The target was small ribosomal subunit protein bS6 from Eubacteriales: MAKMVNYESIFVVNPQLEDEKIKEIIEKMKSLVESNAQLEKIEEWGKKKLAYEIAKQKEGYYVLMQFTAEPNFPAELERVYKITEGVIRYLIVKRDEKE

The starting binder was a nanobody, numbered sequentially along its chain: QVQLVESGGGLVQAGGSLRLSCAASGLTDSILFMAWFRRAPGKEREFVAAILPRGGSTYYADSVKGRFTISRDHAKNTVSLQMNSLRPEDTAVYYCAAMVGLDGSRLDSLESFDYWGQGTRVTVSA

Here is the predicted structure of the unmutated complex.
């Protein structure tokens, strides 16, 4: 039995895409995580303006996922993020459950 | 624009406790993570702890796990670092930082954080 680790990922979809395409991208990532890990939460934060001093990024469609997976899965998720047209930014971090 | 102000630093004996606070103001809804870093004399800044304010997830450097606790105060956009069982090697200037963009992919990297406070000094005497 492989060790399971808690992860958190935020990815950002190009908000200029049609709503249907945005939903398609979100479903793609949700399904990938469901097929390879234990998806615990997916939360659409929607369009979000950024502080403008950072790379002149004005908006993005933000999605949070929390999941438990074997340590080799985040590399696959990152690979899929990198090759999916419309995903403009992402972050994957190991999650510490304590507050 | 995000502005961060640290407080709570001071002198404490080894084995003691200290609580740091970081108040955020400005466009605080844009903050993805808040974190504490520290810089010991003659060393570079190093990661201490981070929190995802919206979801409450917390992250710690190995050197402080079990001794330090990061938490948030919903009422004041404030993040706190409770430091217990302090050691002389915890002596440092402690900086609050905020990540608003996703240009960096690591919580333990200085480059991932866009805004920084001025720092608060913590001295732990033997």
């Amino acid at each position: 039995m492989a060790k399971m680790v808690n992860y958190e990922s935020i990815f950002v979809v190009n908000p200029q895409l049609e709503d249907e395409k945005i939903k398609e991208i979100i479903e793609k990532m949700k399904s990938l995580v469901e097929s390879n890990a234990q998806l615990e939460k997916i939360e659409e934060w929607g369009k979000k303006k950024l502080a403008y001093e950072i790379a002149k990024q004005k908006e993005g469609y933000y999605v949070l996922m929390q999941f438990t997976a074997e340590p080799n899965f985040p590399a696959e998720l990152e690979r899929v993020y990198k090759i999916t047209e419309g995903v403009i930014r992402y972050l994957i971090v190991k999650r510490d459950e304590k507050e | 624009q995000v502005q961060l102000v640290e407080s709570g630093g001071g002198l404490v004996q080894a084995g003691g406790s200290l609580r740091l606070s970081c108040a955020a103001s400005g466009l605080t809804d844009s903050i993805l993570f808040m974190a504490w870093f520290r810089r010991a004399p003659g060393k570079e800044r190093e990661f201490v702890a981070a929190i995802l304010p919206r979801g409450g997830s917390t992250y710690y450097a190995d050197s402080v796990k079990g001794r330090f606790t990061i938490s948030r105060d919903h009422a004041k956009n404030t993040v706190s670092l409770q430091m217990n069982s302090l050691r002389p090697e915890d002596t440092a200037v402690y900086y609050c930082a905020a990540m608003v963009g996703l240009d960096g992919s690591r919580l333990d990297s200085l480059e991932s954080f866009d805004y920084w406070g001025q720092g608060t000094r913590v001295t732990v005497s033997a």

All structures and binding effects described here were computed, not measured.

## L102I

Under L102I, in the binder's CDR3, interaction with the target was predicted to be favoured. Leu102 had rested against target Ile10, Arg89, Tyr90 and Leu91. Isoleucine kept most of this packing, added target Tyr62, and formed backbone hydrogen bonds with Tyr62 and Arg89. The pose shifted, bringing binder Asp103 and Asp114 against target Lys58, the latter in a salt bridge. Branching closer to the backbone may have seated the loop better, and this candidate became the parent.

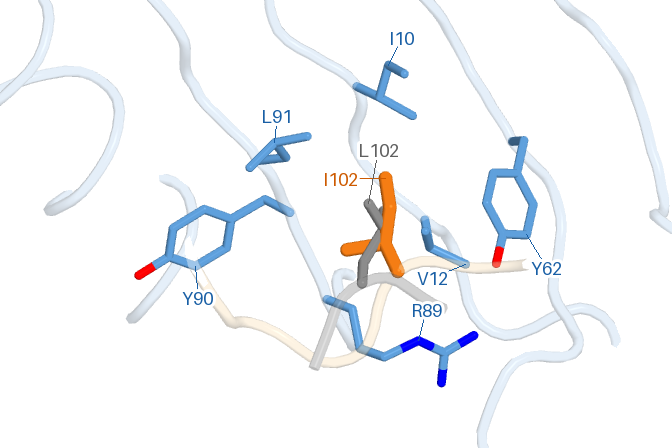
L102I beside target Ile10, Tyr62, Arg89, Tyr90 and Leu91, with the old side chain gray, the new one orange and target residues blue. In every panel, a dashed line is a polar contact in that particular model; the text counts only contacts that most of the models share.

## G55V

The computed effect of G55V, in CDR2, was favourable. Glycine had made no lasting contact, whereas valine reached Leu64 on a target strand, plausibly covering exposed hydrophobic surface. Binder Val100 also gained a backbone hydrogen bond to target Lys48, while binder Ile102 left target Tyr90. The mutation was kept.

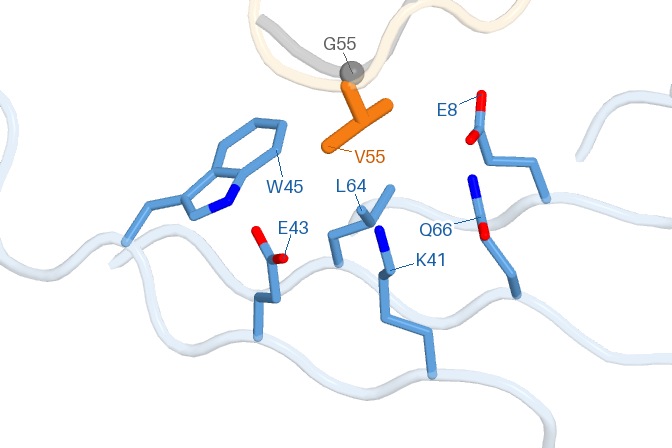
G55V with target Trp45, Leu64 and Gln66.

## T58I

With T58I, in CDR2, the binder appeared to hold the target more tightly in the model. Threonine had only grazed target Asp96. Isoleucine lay against target Glu97 and Glu99, and its backbone paired with those of Asp96 and Glu97. Its preference for extended backbones may have helped this pairing. Binder Ser57 and Tyr60 gained contacts with target Arg95 and Glu97 respectively, and binder Arg72 formed a salt bridge with target Glu99. This candidate became the parent.

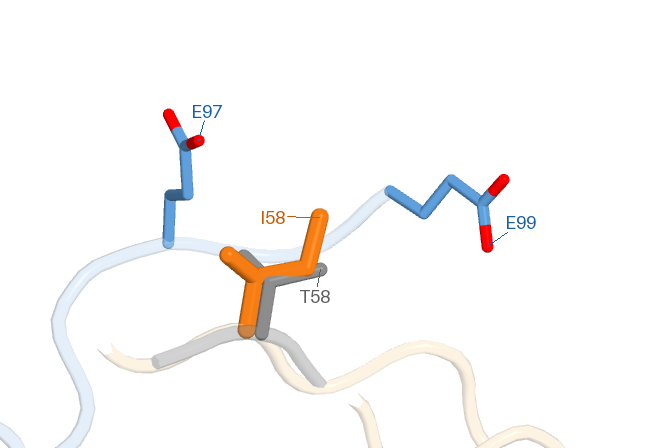
T58I with target Glu97 and Glu99.

## Y59L

Against the parent, the CDR2 candidate Y59L lost on predicted affinity. Tyrosine had hydrogen-bonded to target Glu8 and stretched across Val93, Lys94 and Arg95. Leucine, shorter and lacking a hydroxyl, retained only Val93, which probably explained the loss. The parent was unchanged.

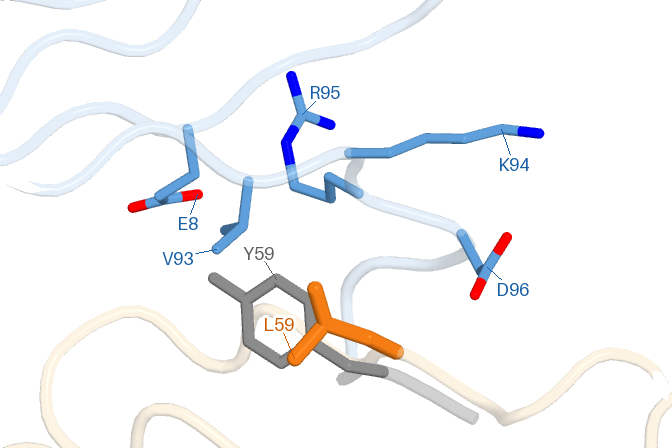
Y59L with target Glu8, Val93, Lys94 and Arg95.

## R54K

For R54K, in CDR2, the modelled consequence for complex formation was little or no difference. Both side chains lay against target Trp45, suggesting that either long, positively charged residue suited the aromatic ring. Arginine stayed.

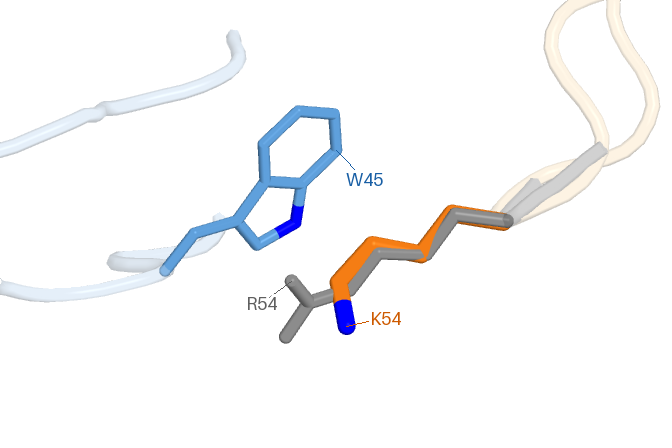
R54K with target Trp45.

## S112N

Under S112N, in CDR3, binding was expected to be essentially unaffected. Serine had brushed target Lys58, and asparagine made a backbone hydrogen bond to it. Packing elsewhere was both gained and lost, perhaps offsetting that bond. The candidate did not replace the parent.

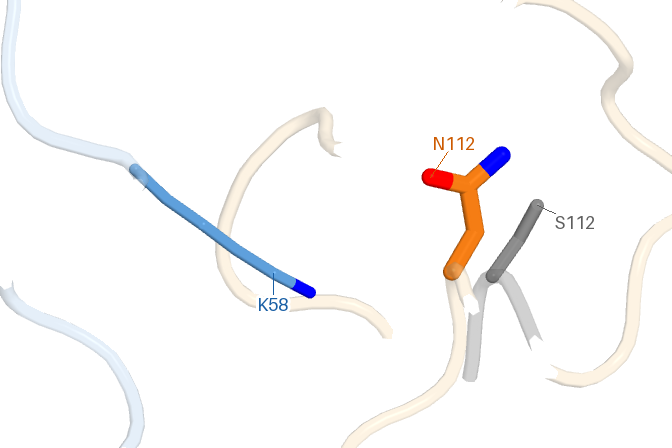
S112N with target Lys58.

## Y115W

The predicted effect of Y115W, in CDR3, was neutral. Tyrosine had scarcely reached target Tyr52, and tryptophan found no stable partner, so the larger ring apparently had little to offer. Tyrosine was retained.

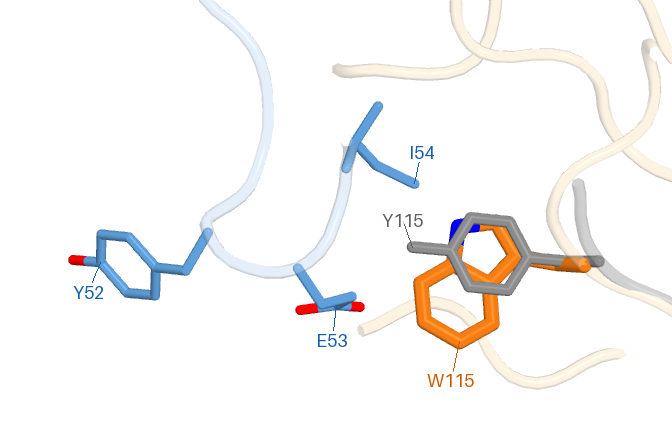
Y115W with target Tyr52, Glu53 and Ile54.

## G104I and S112N

With G104I and S112N together in CDR3, the binder was predicted to bind more tightly. Gly104 had skimmed target Arg89 and Tyr90, and isoleucine only skimmed Leu91. Binder Asn112 again made its backbone hydrogen bond to target Lys58. Binder Asp103 gained a salt bridge and a backbone hydrogen bond with target Arg89, and binder Val100 reached target Leu50, although the three additional contacts that had accompanied T58I disappeared.

Since S112N alone had tied, the gain seemed to require Ile104, alone or in combination, perhaps because replacing a flexible glycine steadied the loop. Both mutations were carried forward.

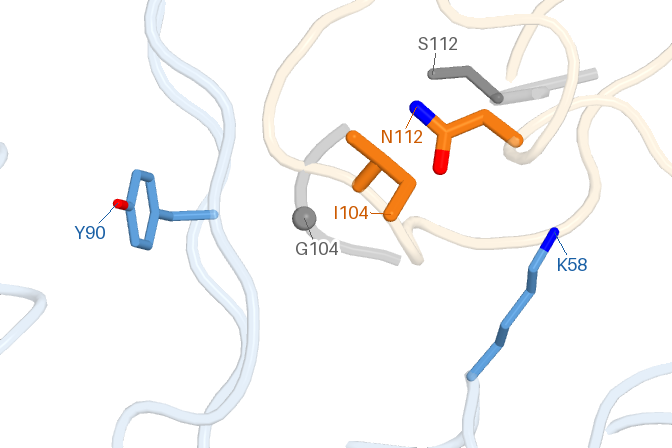
G104I and S112N with target Lys58 and Tyr90.

## S57R

Against this new parent, S57R in CDR2 lost heavily on predicted affinity and was dropped. Serine had hydrogen-bonded to target Glu8. Arginine might seem a natural partner for glutamate, but the candidate could not be placed reliably on the target. Lack of room was one possible reason, with no contacts to confirm it.

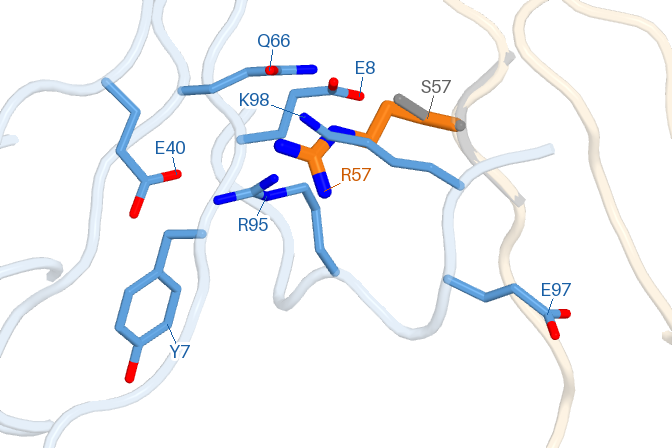
S57R laid onto the parent's pose, with target Glu8, Gln66 and Arg95.

## G56Y

For G56Y, in CDR2, the computed consequence was a loss of binding. Glycine had shared a backbone-to-backbone hydrogen bond with target Glu99. Tyrosine held no steady contact, and binder Ile58 also lost its packing against Glu99. The loop may have needed a conformation that glycine adopts more easily, and the parent was kept.

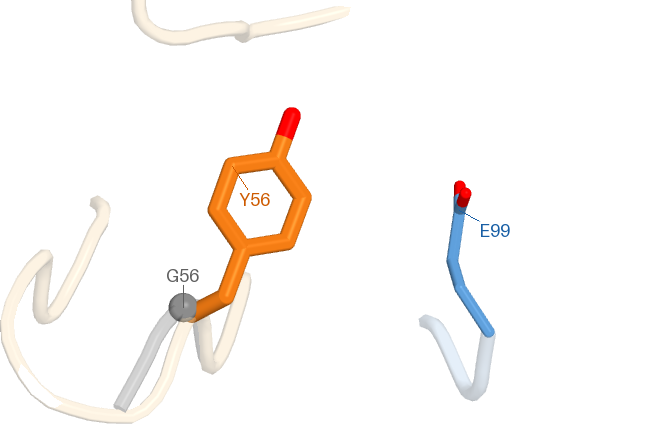
G56Y with target Glu99.

## F33M

Under F33M, in CDR1, interaction was predicted to be strongly disfavoured. Phenylalanine had sat against Ile10 and Leu91 on the target's strands, while methionine yielded no dependable bound arrangement. A flexible hydrophobic chain apparently could not replace the rigid ring, so phenylalanine stayed.

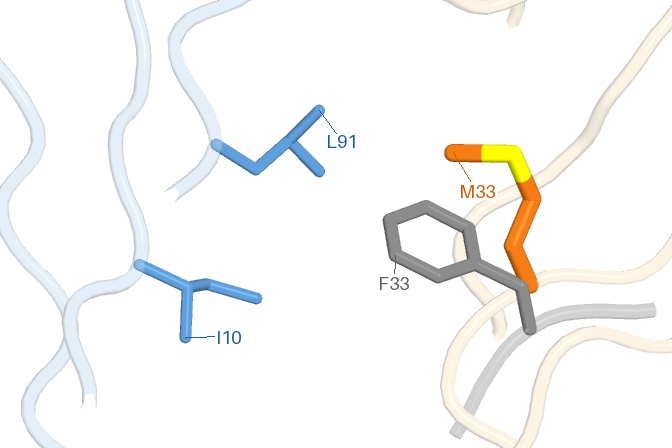
F33M with target Ile10 and Leu91.

## R54G

The modelled effect of R54G on binding was detrimental. Removing this CDR2 side chain removed its contact with target Trp45, and renewed contacts from binder Tyr60 and Arg72 did not compensate. Given the tie with lysine, reaching the ring seemed more important than having arginine specifically. The mutation was discarded.

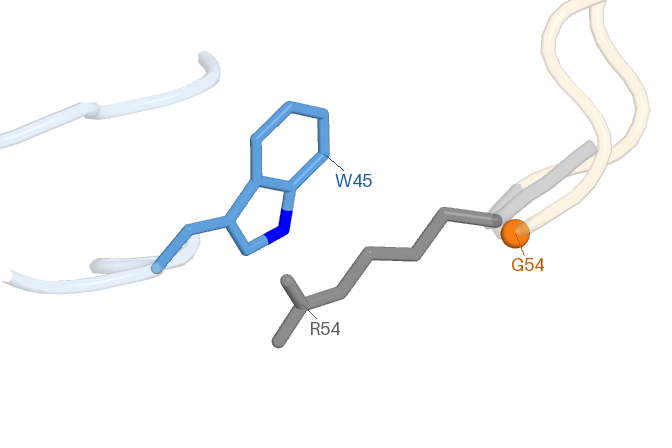
R54G with target Trp45.

## R54V and I58N

With R54V and I58N, both in CDR2, the binder was predicted to bind far less tightly. In the parent, Arg54 had covered target Trp45, while binder Ile58 had lain along target Glu97 and Glu99, pairing with the Glu97 backbone. No trustworthy pose emerged for the candidate. Shortening one side chain or making the other polar could each have hurt, but neither mutation was tested alone. Neither was kept.

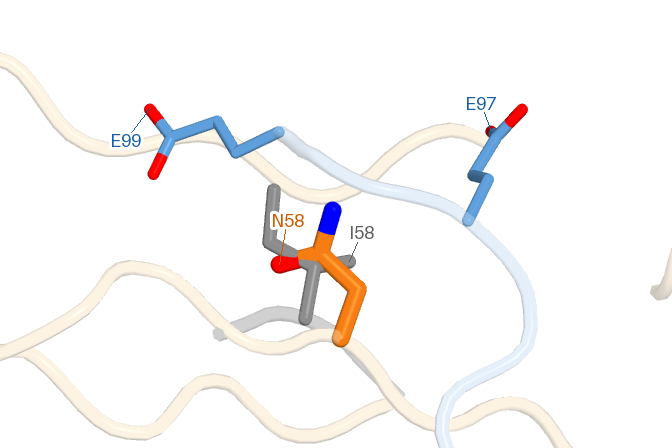
I58N with target Glu97 and Glu99.

## Y59K

Against the parent, Y59K lost on computed affinity and was set aside. Lysine only brushed target Lys94 and Asp96, giving up tyrosine's hydrogen bond to target Glu8 and its packing from Val93 to Arg95. Together with Y59L, this suggested that neither positive charge nor hydrophobicity alone could replace the hydroxyl-bearing ring.

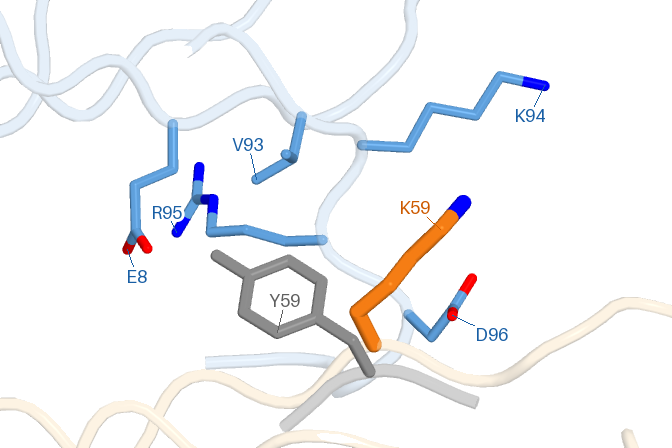
Y59K with target Glu8, Val93, Lys94, Arg95 and Asp96.

## S105F

For S105F, in CDR3, the predicted result was weaker complex formation. Serine and phenylalanine both leaned on target Tyr90, so the contacts did not explain the difference. Serine remained.

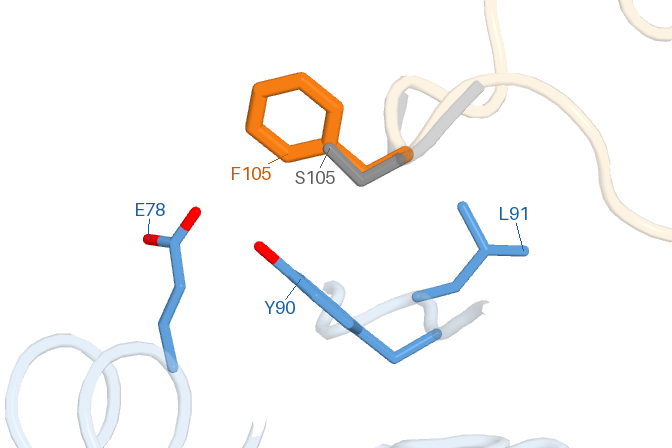
S105F with target Glu78, Tyr90 and Leu91.

## S105W

Under S105W, binding was expected to be strongly disfavoured. Where serine had rested on target Tyr90, tryptophan made only glancing contact with Tyr90 and Leu91. The larger of the two aromatics fared worse, suggesting limited room at this CDR3 position. The parent stood.

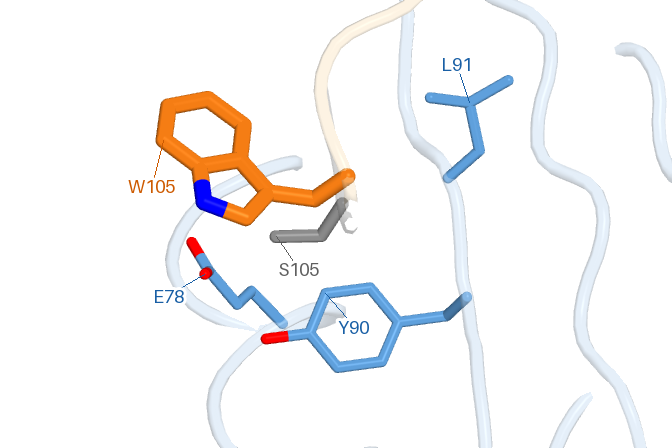
S105W with target Glu78, Tyr90 and Leu91.

## The resulting design

The best design combined L102I, G55V, T58I, G104I and S112N. It had a confidently modelled interface and was predicted to bind far better than the starting nanobody.

Its sequence was: QVQLVESGGGLVQAGGSLRLSCAASGLTDSILFMAWFRRAPGKEREFVAAILPRVGSIYYADSVKGRFTISRDHAKNTVSLQMNSLRPEDTAVYYCAAMVGIDISRLDSLENFDYWGQGTRVTVSA

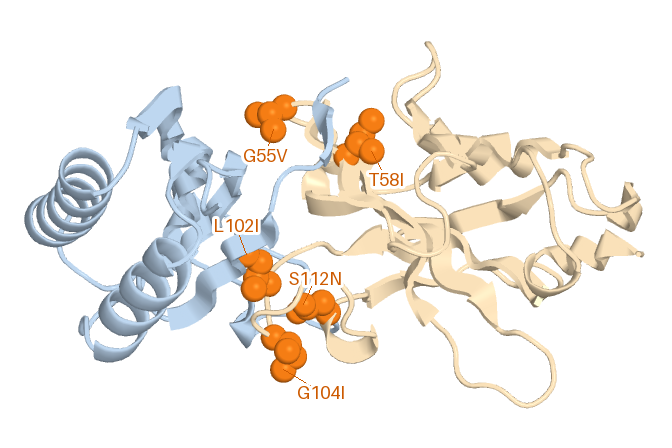
The final complex, with the target pale blue, the binder pale orange and side chains differing from the start as orange spheres.

The predictions favoured hydrophobic side chains of particular shapes against the target's strands: binder Phe33 on target Ile10 and Leu91, binder Ile102 on those residues and Tyr62, and binder Val55 on target Leu64. In CDR2 they preferred a long arginine or lysine at 54 against target Trp45, isoleucine at 58 along target Glu97 and Glu99, and the hydroxyl-bearing Ser57 and Tyr59 facing target Glu8. In CDR3 they favoured Ile104 together with Asn112, in a loop whose Asp103 and Asp114 formed salt bridges with target Arg89 and Lys58 respectively.

The predictions argued against bulky residues at binder positions 56, 57 and 105, against removing the side chain at 54, and against giving up the aromatic rings at 33 and 59.